# Recognition of an Activator of Hsp90 ATPase Homologue Domain by a Minibinder

The surface that the binder covers is built from helices, strands and loops, with a patch of aromatic and aliphatic side chains bordered by charged ones. It belongs to the Activator of Hsp90 ATPase homologue 1/2-like C-terminal domain-containing protein from Alphaproteobacteria.

Target sequence: MVEDIQSVIEIAAPRDQVWRAVTEPDLVGQWMGCLRFLPAPGHIFYLQPDRPRREADDVTDAIACRIEIVDRPRRISFSWGFPETPDTFVDIRLSNISGGTHVRLTHSGWDQFDDRETEHVRGGLGHAWHTVALPALRAVAERLA

Starting sequence of the 92-residue minibinder: SKKKKRRAFIMLKSALGWTLYILGQKYYGANGIEFDVSVEELSEITLKFILEVDGETLIKVVDDDGNVVIYYNEENESFDNIVDALKDFFSQ

This is the structural model for those sequences.
Amino acid sequence: MVEDIQSVIEIAAPRDQVWRAVTEPDLVGQWMGCLRFLPAPGHIFYLQPDRPRREADDVTDAIACRIEIVDRPRRISFSWGFPETPDTFVDIRLSNISGGTHVRLTHSGWDQFDDRETEHVRGGLGHAWHTVALPALRAVAERLA
Amino acid sequence: SKKKKRRAFIMLKSALGWTLYILGQKYYGANGIEFDVSVEELSEITLKFILEVDGETLIKVVDDDGNVVIYYNEENESFDNIVDALKDFFSQ
Repeated sequence: MVEDIQSVIEIAAPRDQVWRAVTEPDLVGQWMGCLRFLPAPGHIFYLQPDRPRREADDVTDAIACRIEIVDRPRRISFSWGFPETPDTFVDIRLSNISGGTHVRLTHSGWDQFDDRETEHVRGGLGHAWHTVALPALRAVAERLA
Repeated sequence: SKKKKRRAFIMLKSALGWTLYILGQKYYGANGIEFDVSVEELSEITLKFILEVDGETLIKVVDDDGNVVIYYNEENESFDNIVDALKDFFSQ
């Protein structure tokens, strides 16, 4: 069975401050690098690593992400559509803890695939969530003081 | 299958591109790292990437036999060198 990506961090900031970091377009861009982000169910935003296309607001070959759930201040989820690929799904949940906020990220839907090449992509992406994206989220959220 | 390998290569390119972009934002601010990859190698090469950041940034891209074709160790190379190496690799 292909496992979900799961990653957990603790952020030394109130949950409402972390919520701003995962929903406000300017803040989300700082840790997730996205175009056209709005925290509204049904809205589509994009991850475009190609700088000329990103600067031109050109979404050709970008990862397309549709907002699915916005449950302020606890949960935001969105689909994750690699080009020419069935969607996977990202779920971010926030809960209060002593001294801050617990963040749980789940990236699911990998059980749609049965090839080892895609399993390696999943593994690398899980590492990227844990070691790059979520630490950047923590930095954004904590500096909002 | 050949279709599955092509799909996985597209996913790898997109995931790697996104990862390098957000990693570049971390080190270089809002401008990030320019990452432009031509897809000239399809389906016959299985590529995977590994990132490690436990006090050290490590990026590996390996082939089907487990041979490392691209390697980054933060102690020995700048992040810019990895971007250039990836551009060179994918441009072949």

The binder lays its first helix across this patch, setting Met11 against the target's Phe82, Trp110 and Phe113, and Trp18 against the target's Leu47, Trp80 and Trp129. Its second strand runs along the target from Glu117 to Thr131. All structures and binding outcomes here are computed predictions, with no experimental support. Each round makes substitutions in the parent sequence, the best design up to that point, and is judged against it.

## Round 1: S14T, Y21P and E52L

Once S14T, Y21P and E52L are introduced, the binder is predicted to become much weaker. No reliable binding arrangement emerges. In the parent, Ser14 rests on the target's Ile63 and Phe82, Tyr21 lies against its Gly33, Pro49 and Arg54, and Glu52 only grazes its His127. Proline lacks a backbone amide hydrogen and may disrupt the first helix, although its effect cannot be separated from the others. The parent sequence is kept.

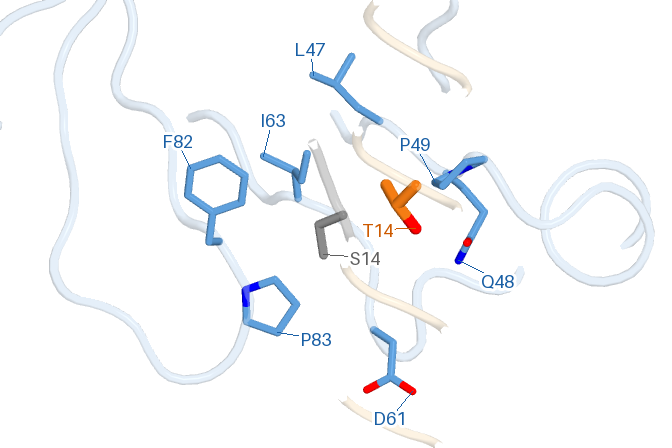
S14T laid onto the parent's pose, with the old side chain gray, the new one orange and target residues, including Ile63 and Phe82, blue. Only one of the repeated predictions is pictured each time, with dashes for its possible hydrogen bonds; only those that persist from model to model count as bonds in the text.

## Round 2: R7K, N31Y and E34Q

The predicted effect of R7K, N31Y and E34Q is unfavorable for binding. The binder's Arg7 lies against the target's Thr85 and Phe113 and forms a salt bridge with its Asp115, whereas lysine keeps only the Thr85 contact. The binder shifts, and neither Tyr31 nor Gln34 engages the target steadily. Positive charge alone may be insufficient at position 7, but the other substitutions could also account for the loss. None is retained.

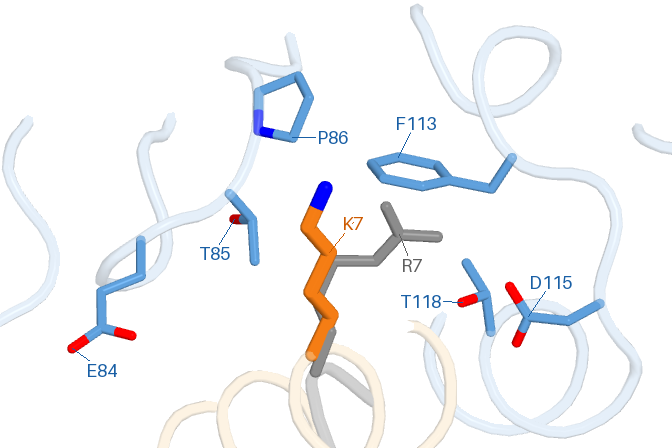
R7K beside the target's Thr85, Phe113 and Asp115.

## Round 3: T19F

One would expect the T19F variant to bind about as tightly as the parent sequence. The binder's Thr19 touches the target's Ala128, and phenylalanine extends that reach to His127 and Val132. The binder also moves, bringing its Ala15 against the target's Leu125. The added contacts bring no evident benefit, for reasons they do not reveal, and threonine stays.

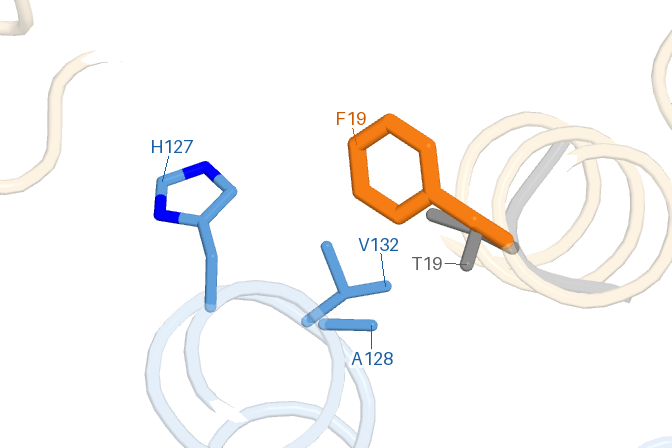
T19F with the target's His127, Ala128 and Val132.

## Round 4: R7F

The R7F mutant looks like a large step backward in predicted binding. It cannot be placed on the target with confidence. Phenylalanine could in principle cover the target's Thr85 and Phe113, but it cannot pair with Asp115. Because this substitution comes alone, it suggests that arginine's combination of a long stem and a charged tip matters here. The binder keeps Arg7.

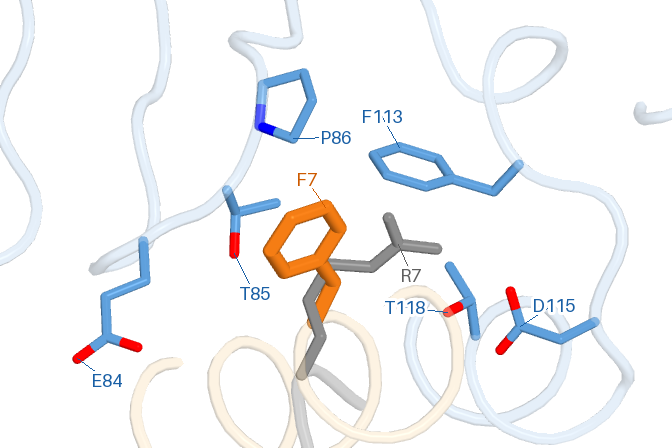
R7F laid onto the parent's pose, near the target's Thr85, Phe113 and Asp115.

## Round 5: R6N, L12Y and V53G

The sequence containing R6N, L12Y and V53G is predicted to bind far more loosely. It yields no dependable complex and is set aside. In the parent, Arg6 pairs with the target's Glu84, Leu12 meets its Val121, and Val53 meets its Thr131. A lost charge, crowding by tyrosine and a strand loosened by glycine are all plausible causes.

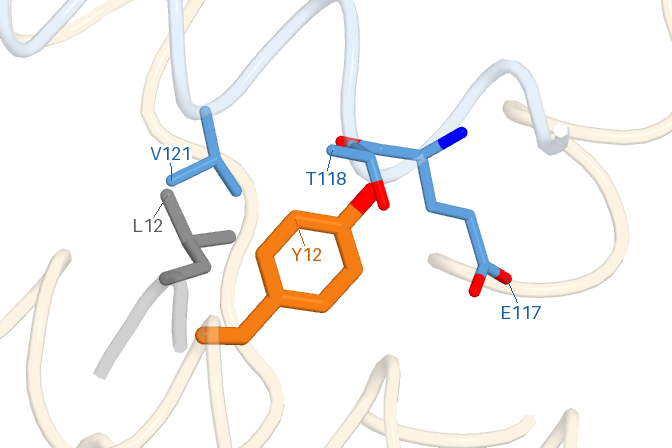
L12Y near the target's Glu117, Thr118 and Val121.

## Round 6: L51Q

With L51Q, the binder is expected to grip the target about as well as before. Its Leu51 lies against the target's His127 and Ala128 and makes a backbone hydrogen bond to that histidine, while glutamine holds no lasting contact. This part of the second strand therefore seems to contribute little, despite sitting at the interface. The parent sequence stands.

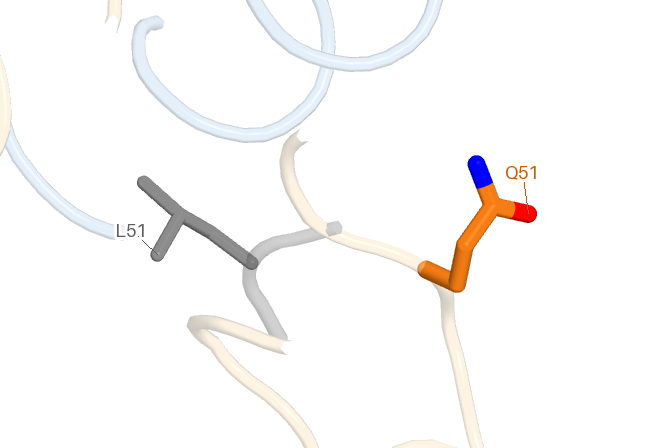
L51Q, with the parent laid onto the new pose and no target residue near enough to draw.

## Round 7: E34D

Once E34D is introduced, the binder is predicted to become much tighter. Its loop residue Glu34 leans on the target's Arg51, which aspartate, shorter by a methylene group, only brushes. The binder settles into a new position, where Asp88 and Phe89 of its second helix meet the target's His127 and Gly124, and its terminal Gln92 meets the target's Gly123. The binder's Gln25 gives up a hydrogen bond to the backbone of the target's Gly29.

The gain probably comes from this repositioning more than from the local contact. E34D enters the parent sequence.

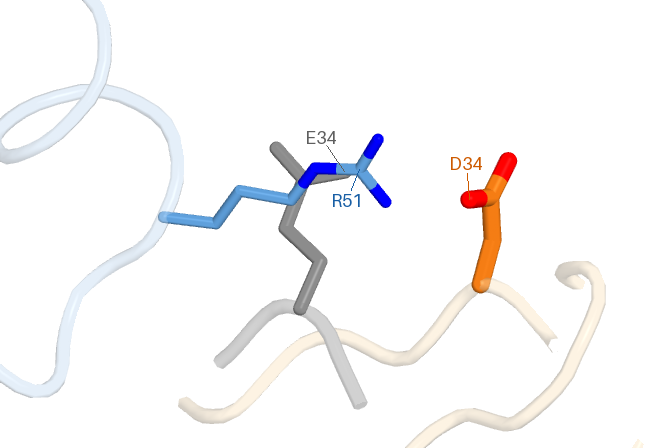
E34D beside the target's Arg51, with the earlier binder laid onto the new pose.

## Round 8: I22Y

For I22Y, the computed effect on binding is strongly unfavorable. Tyrosine keeps isoleucine's contacts with the target's Met32, Val132 and Ala133, touches Trp31 and hydrogen bonds to its backbone. At the start of the helix, however, the binder's Lys4 and Lys5 lose hold of the target's Asp114, Asp115 and Glu117. The larger ring may pry the helix out of its seat. Isoleucine is retained.

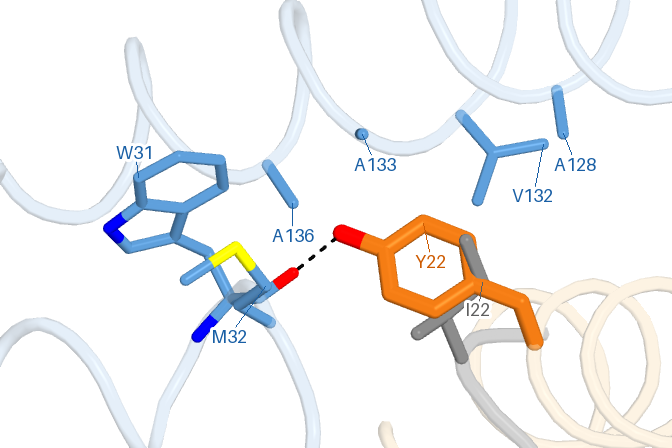
I22Y among the target's Trp31, Met32, Val132 and Ala133.

## Round 9: F89N

One would expect the F89N variant to bind much more weakly than the parent sequence. The binder's Phe89 covers the target's Gly124, whereas asparagine finds no stable partner. The binder moves, and its Asp36 loses a salt bridge to the target's Arg51. Glycine leaves a flat spot on a helix, which probably suits a broad nonpolar ring better than a small amide. Phenylalanine stays.

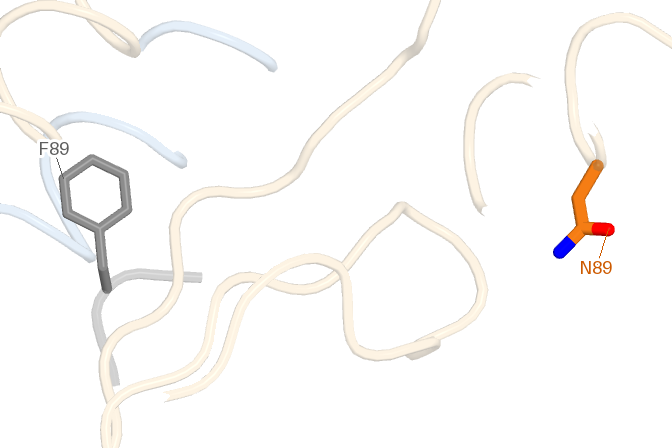
F89N, with the parent laid onto the new pose and no target residue within drawing range.

## Round 10: W18Y

In the predictions, the W18Y mutant looks like a major setback. Tyrosine preserves the hydrogen bond to the backbone of the target's Met32 and still meets Leu47 and Trp80, but it no longer reaches Leu125, Trp129 or Ala133. The full breadth of the indole appears necessary to span this hydrophobic pocket, and the binder keeps Trp18.

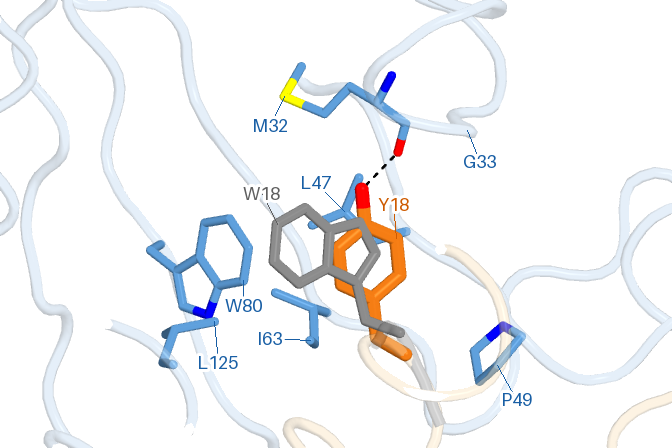
W18Y among the target's Met32, Leu47, Trp80 and Leu125.

## Round 11: Y21T

The sequence containing Y21T is computed to bind far more loosely. The binder's Tyr21 rests against the target's Gly33, Pro49 and Arg54, which threonine scarcely reaches, and the binder's Asp88 also parts from the target's His127. Proline and arginine both stack well with aromatic rings, so the missing ring is a likely cause. The substitution is dropped.

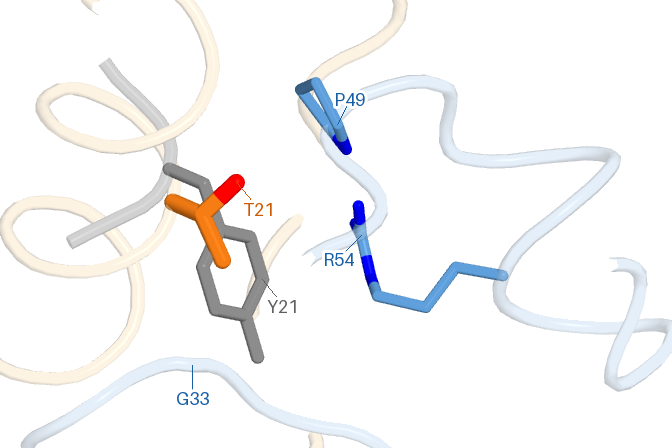
Y21T facing the target's Gly33, Pro49 and Arg54.

## Round 12: D34Y

With D34Y, the binder's predicted grip is much worse. Tyrosine makes fuller contact than aspartate, lying on the target's Arg51 and Pro52. Yet the binder shifts, and its Asp36 trades a salt bridge with Arg51 for a place near the target's like-charged Asp50. Better local packing seems to be outweighed by poorer electrostatics nearby. The binder retains Asp34.

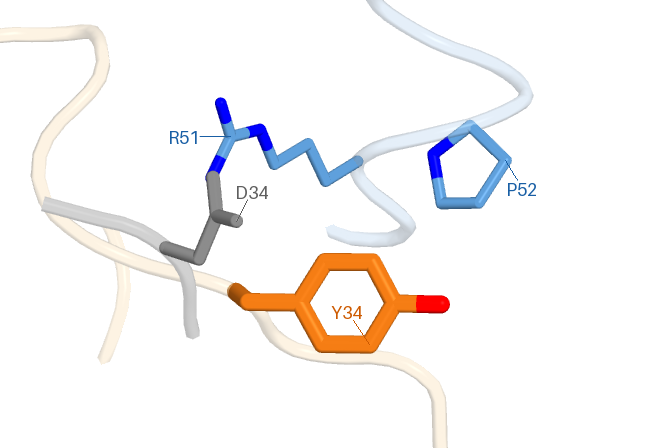
D34Y by the target's Arg51 and Pro52, with the parent laid onto the new pose.

## Round 13: Y21F

Once Y21F is introduced, the modelled binder becomes tighter. Phenylalanine meets the target's Gly33, Pro49 and Arg54 just as tyrosine does. Elsewhere, the binder's Asp88 gains a hydrogen bond to the target's His127, while contacts with the target's Glu117 and Val121 are lost from the binder's Lys5 and Met11. Taken with Y21T, this suggests that the ring is the useful part. The hydroxyl may be costly to desolvate, though the contacts do not settle the reason. Y21F is carried forward.

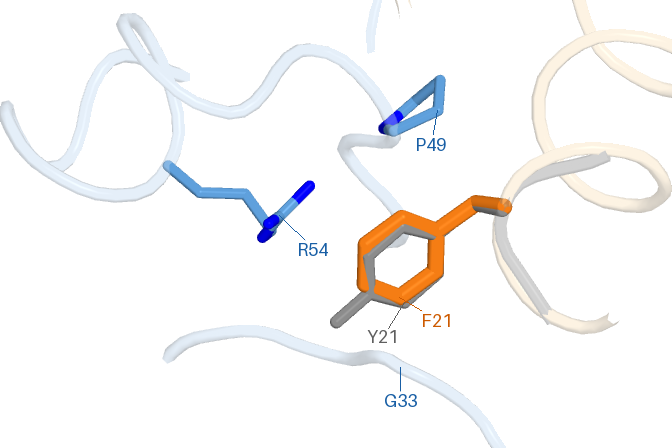
Y21F facing the target's Gly33, Pro49 and Arg54.

## Round 14: S14H

The predicted effect of S14H is roughly neutral for binding. Histidine keeps serine's contacts with the target's Ile63 and Phe82, reaches Pro83 and hydrogen bonds to Asp61. Meanwhile, the binder's Phe35 loses its backbone hydrogen bond to the target's Arg51. Gain and loss may offset each other, and serine remains in the parent sequence.

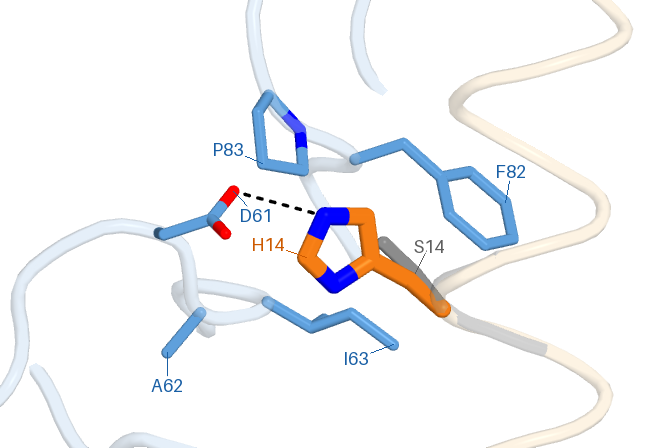
S14H near the target's Asp61, Ile63, Phe82 and Pro83.

## Round 15: R7I, S14N and F90Y

One would expect the variant with R7I, S14N and F90Y to bind much more weakly than its parent. Isoleucine touches the target's Thr85 but forfeits Phe113 and the Asp115 salt bridge. Asparagine keeps serine's partners and adds the target's Pro83, while tyrosine loses the backbone hydrogen bond that the binder's Phe90 makes to the target's His120. The pose also changes. The result fits a need for arginine at position 7 without isolating it, and none of the substitutions is kept.

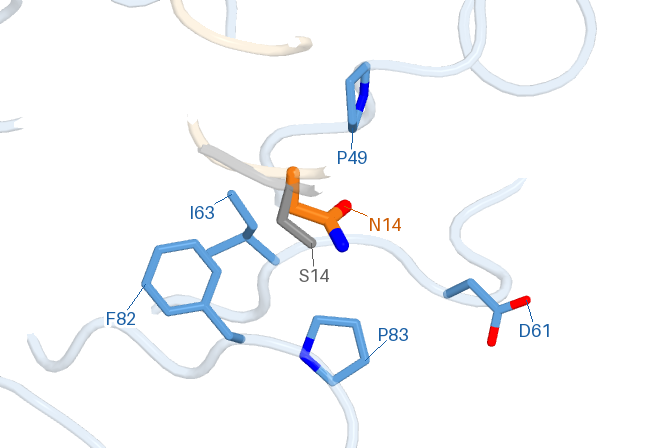
S14N near the target's Ile63, Phe82 and Pro83.

## Round 16: Q92H

The Q92H mutant looks like a long step backward in modelled affinity. The binder's terminal Gln92 lies along the target's Gly123, Gly124 and His127, but histidine makes no persistent contact. As the binder shifts, its Phe35 and Asp36 also release the target's Arg51. A flexible glutamine may follow this shallow surface more easily than a rigid ring can. The parent sequence is unchanged.

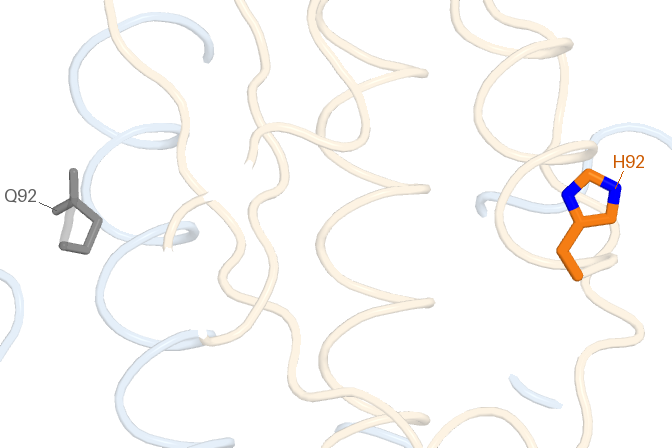
Q92H, with the parent laid onto the new pose and no target residue close enough to show.

## Round 17: F21Y, I22L and D34E

The sequence containing F21Y, I22L and D34E is predicted to bind far more loosely. Locally, tyrosine keeps phenylalanine's partners, leucine adds the target's Met32 to Val132 and Ala133, and glutamate leans on the target's Arg51. However, the binder moves, and its Phe35 and Asp88 lose hydrogen bonds to the target's Arg51 and His127. Reversing two favorable substitutions is a likely cause, although this round cannot apportion the loss. The variant is discarded.

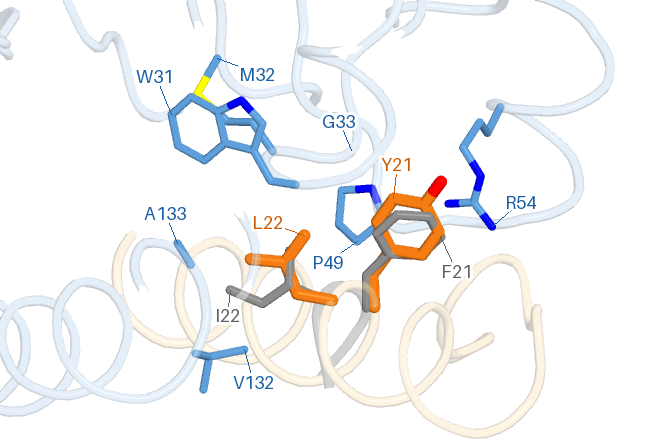
I22L and F21Y with the target's Met32, Pro49, Arg54, Val132 and Ala133.

## Round 18: G17F, A85I and D88E

With G17F, A85I and D88E, the binder is expected to grip the target better. Its Gly17 and Ala85 hardly reach the target, whereas Phe17 covers the target's Pro49 and Asp50, and Ile85 meets the target's Thr131 and Val132. The binder's Glu88 stays against the target's His127 without aspartate's hydrogen bond. Filling gaps with nonpolar side chains plausibly explains the gain, but no single substitution can be credited. All three join the parent sequence.

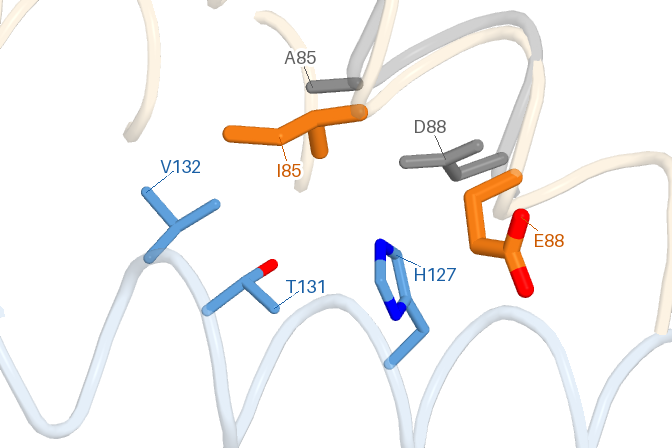
A85I and D88E beside the target's His127, Thr131 and Val132.

## Round 19: I22L

Once I22L is introduced, the binder is predicted to become neither appreciably tighter nor weaker. Leucine touches the target's Met32, Val132 and Ala133 as isoleucine does, although the binder's Gln25 loses its hydrogen bond to the target's Gly29, and its Asp36 packs less closely with the target's Arg51. The site seems to accept either aliphatic isomer, which points to the reversions as the trouble in round 17. Isoleucine is kept.

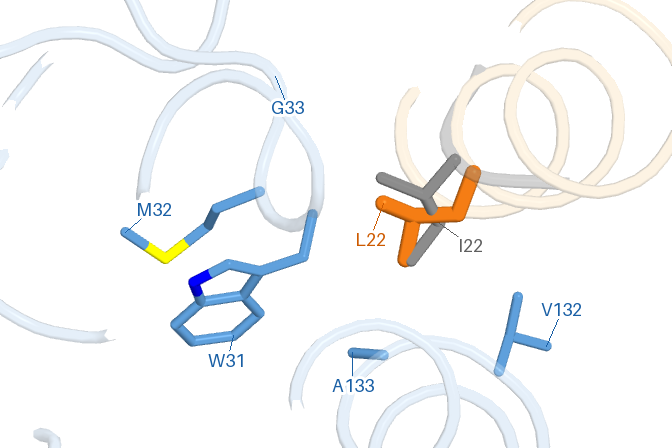
I22L among the target's Met32, Val132 and Ala133.

## What the target wants from a binder

The best design is that of round 18, which carries G17F, Y21F, E34D, A85I and D88E. Its interface is modelled with confidence, and it is predicted to bind far better than the starting design.

Final sequence: SKKKKRRAFIMLKSALFWTLFILGQKYYGANGIDFDVSVEELSEITLKFILEVDGETLIKVVDDDGNVVIYYNEENESFDNIVDILKEFFSQ

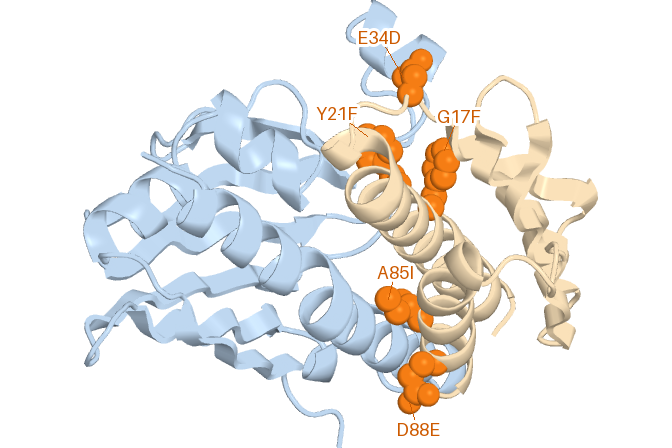
The whole final complex, with the target pale blue, the binder pale orange and side chains that differ from the start as orange spheres.

The predictions favor a first helix with a well-fitted hydrophobic face. They call for tryptophan at position 18 to span the target's pocket from Leu47 to Trp129, phenylalanine at 21 against the target's Pro49 and Arg54, and isoleucine or leucine at 22. At the edge of this face they favor arginine at 7, paired with the target's Asp115. The binder's Met11 sits among aromatic residues, but no substitution tests it.

Beyond that helix, they favor a short acidic side chain at position 34. In the final model, the binder's Asp34 and Asp36 both form salt bridges with the target's Arg51. The binder's Phe89 and Gln92 cover the target's glycine patch at 123 and 124, while the second strand no longer makes steady contact. The binder's Phe17, Ile85 and Glu88 are supported only as a group.

The predictions disfavor replacing the binder's Arg7, shrinking the aromatic side chains at 18 or 21 to tyrosine or threonine respectively, placing tyrosine at 22 or 34, and using asparagine at 89 or histidine at 92. Extra local contact is a poor guide by itself, and appears to help only when the rest of the interface stays largely seated.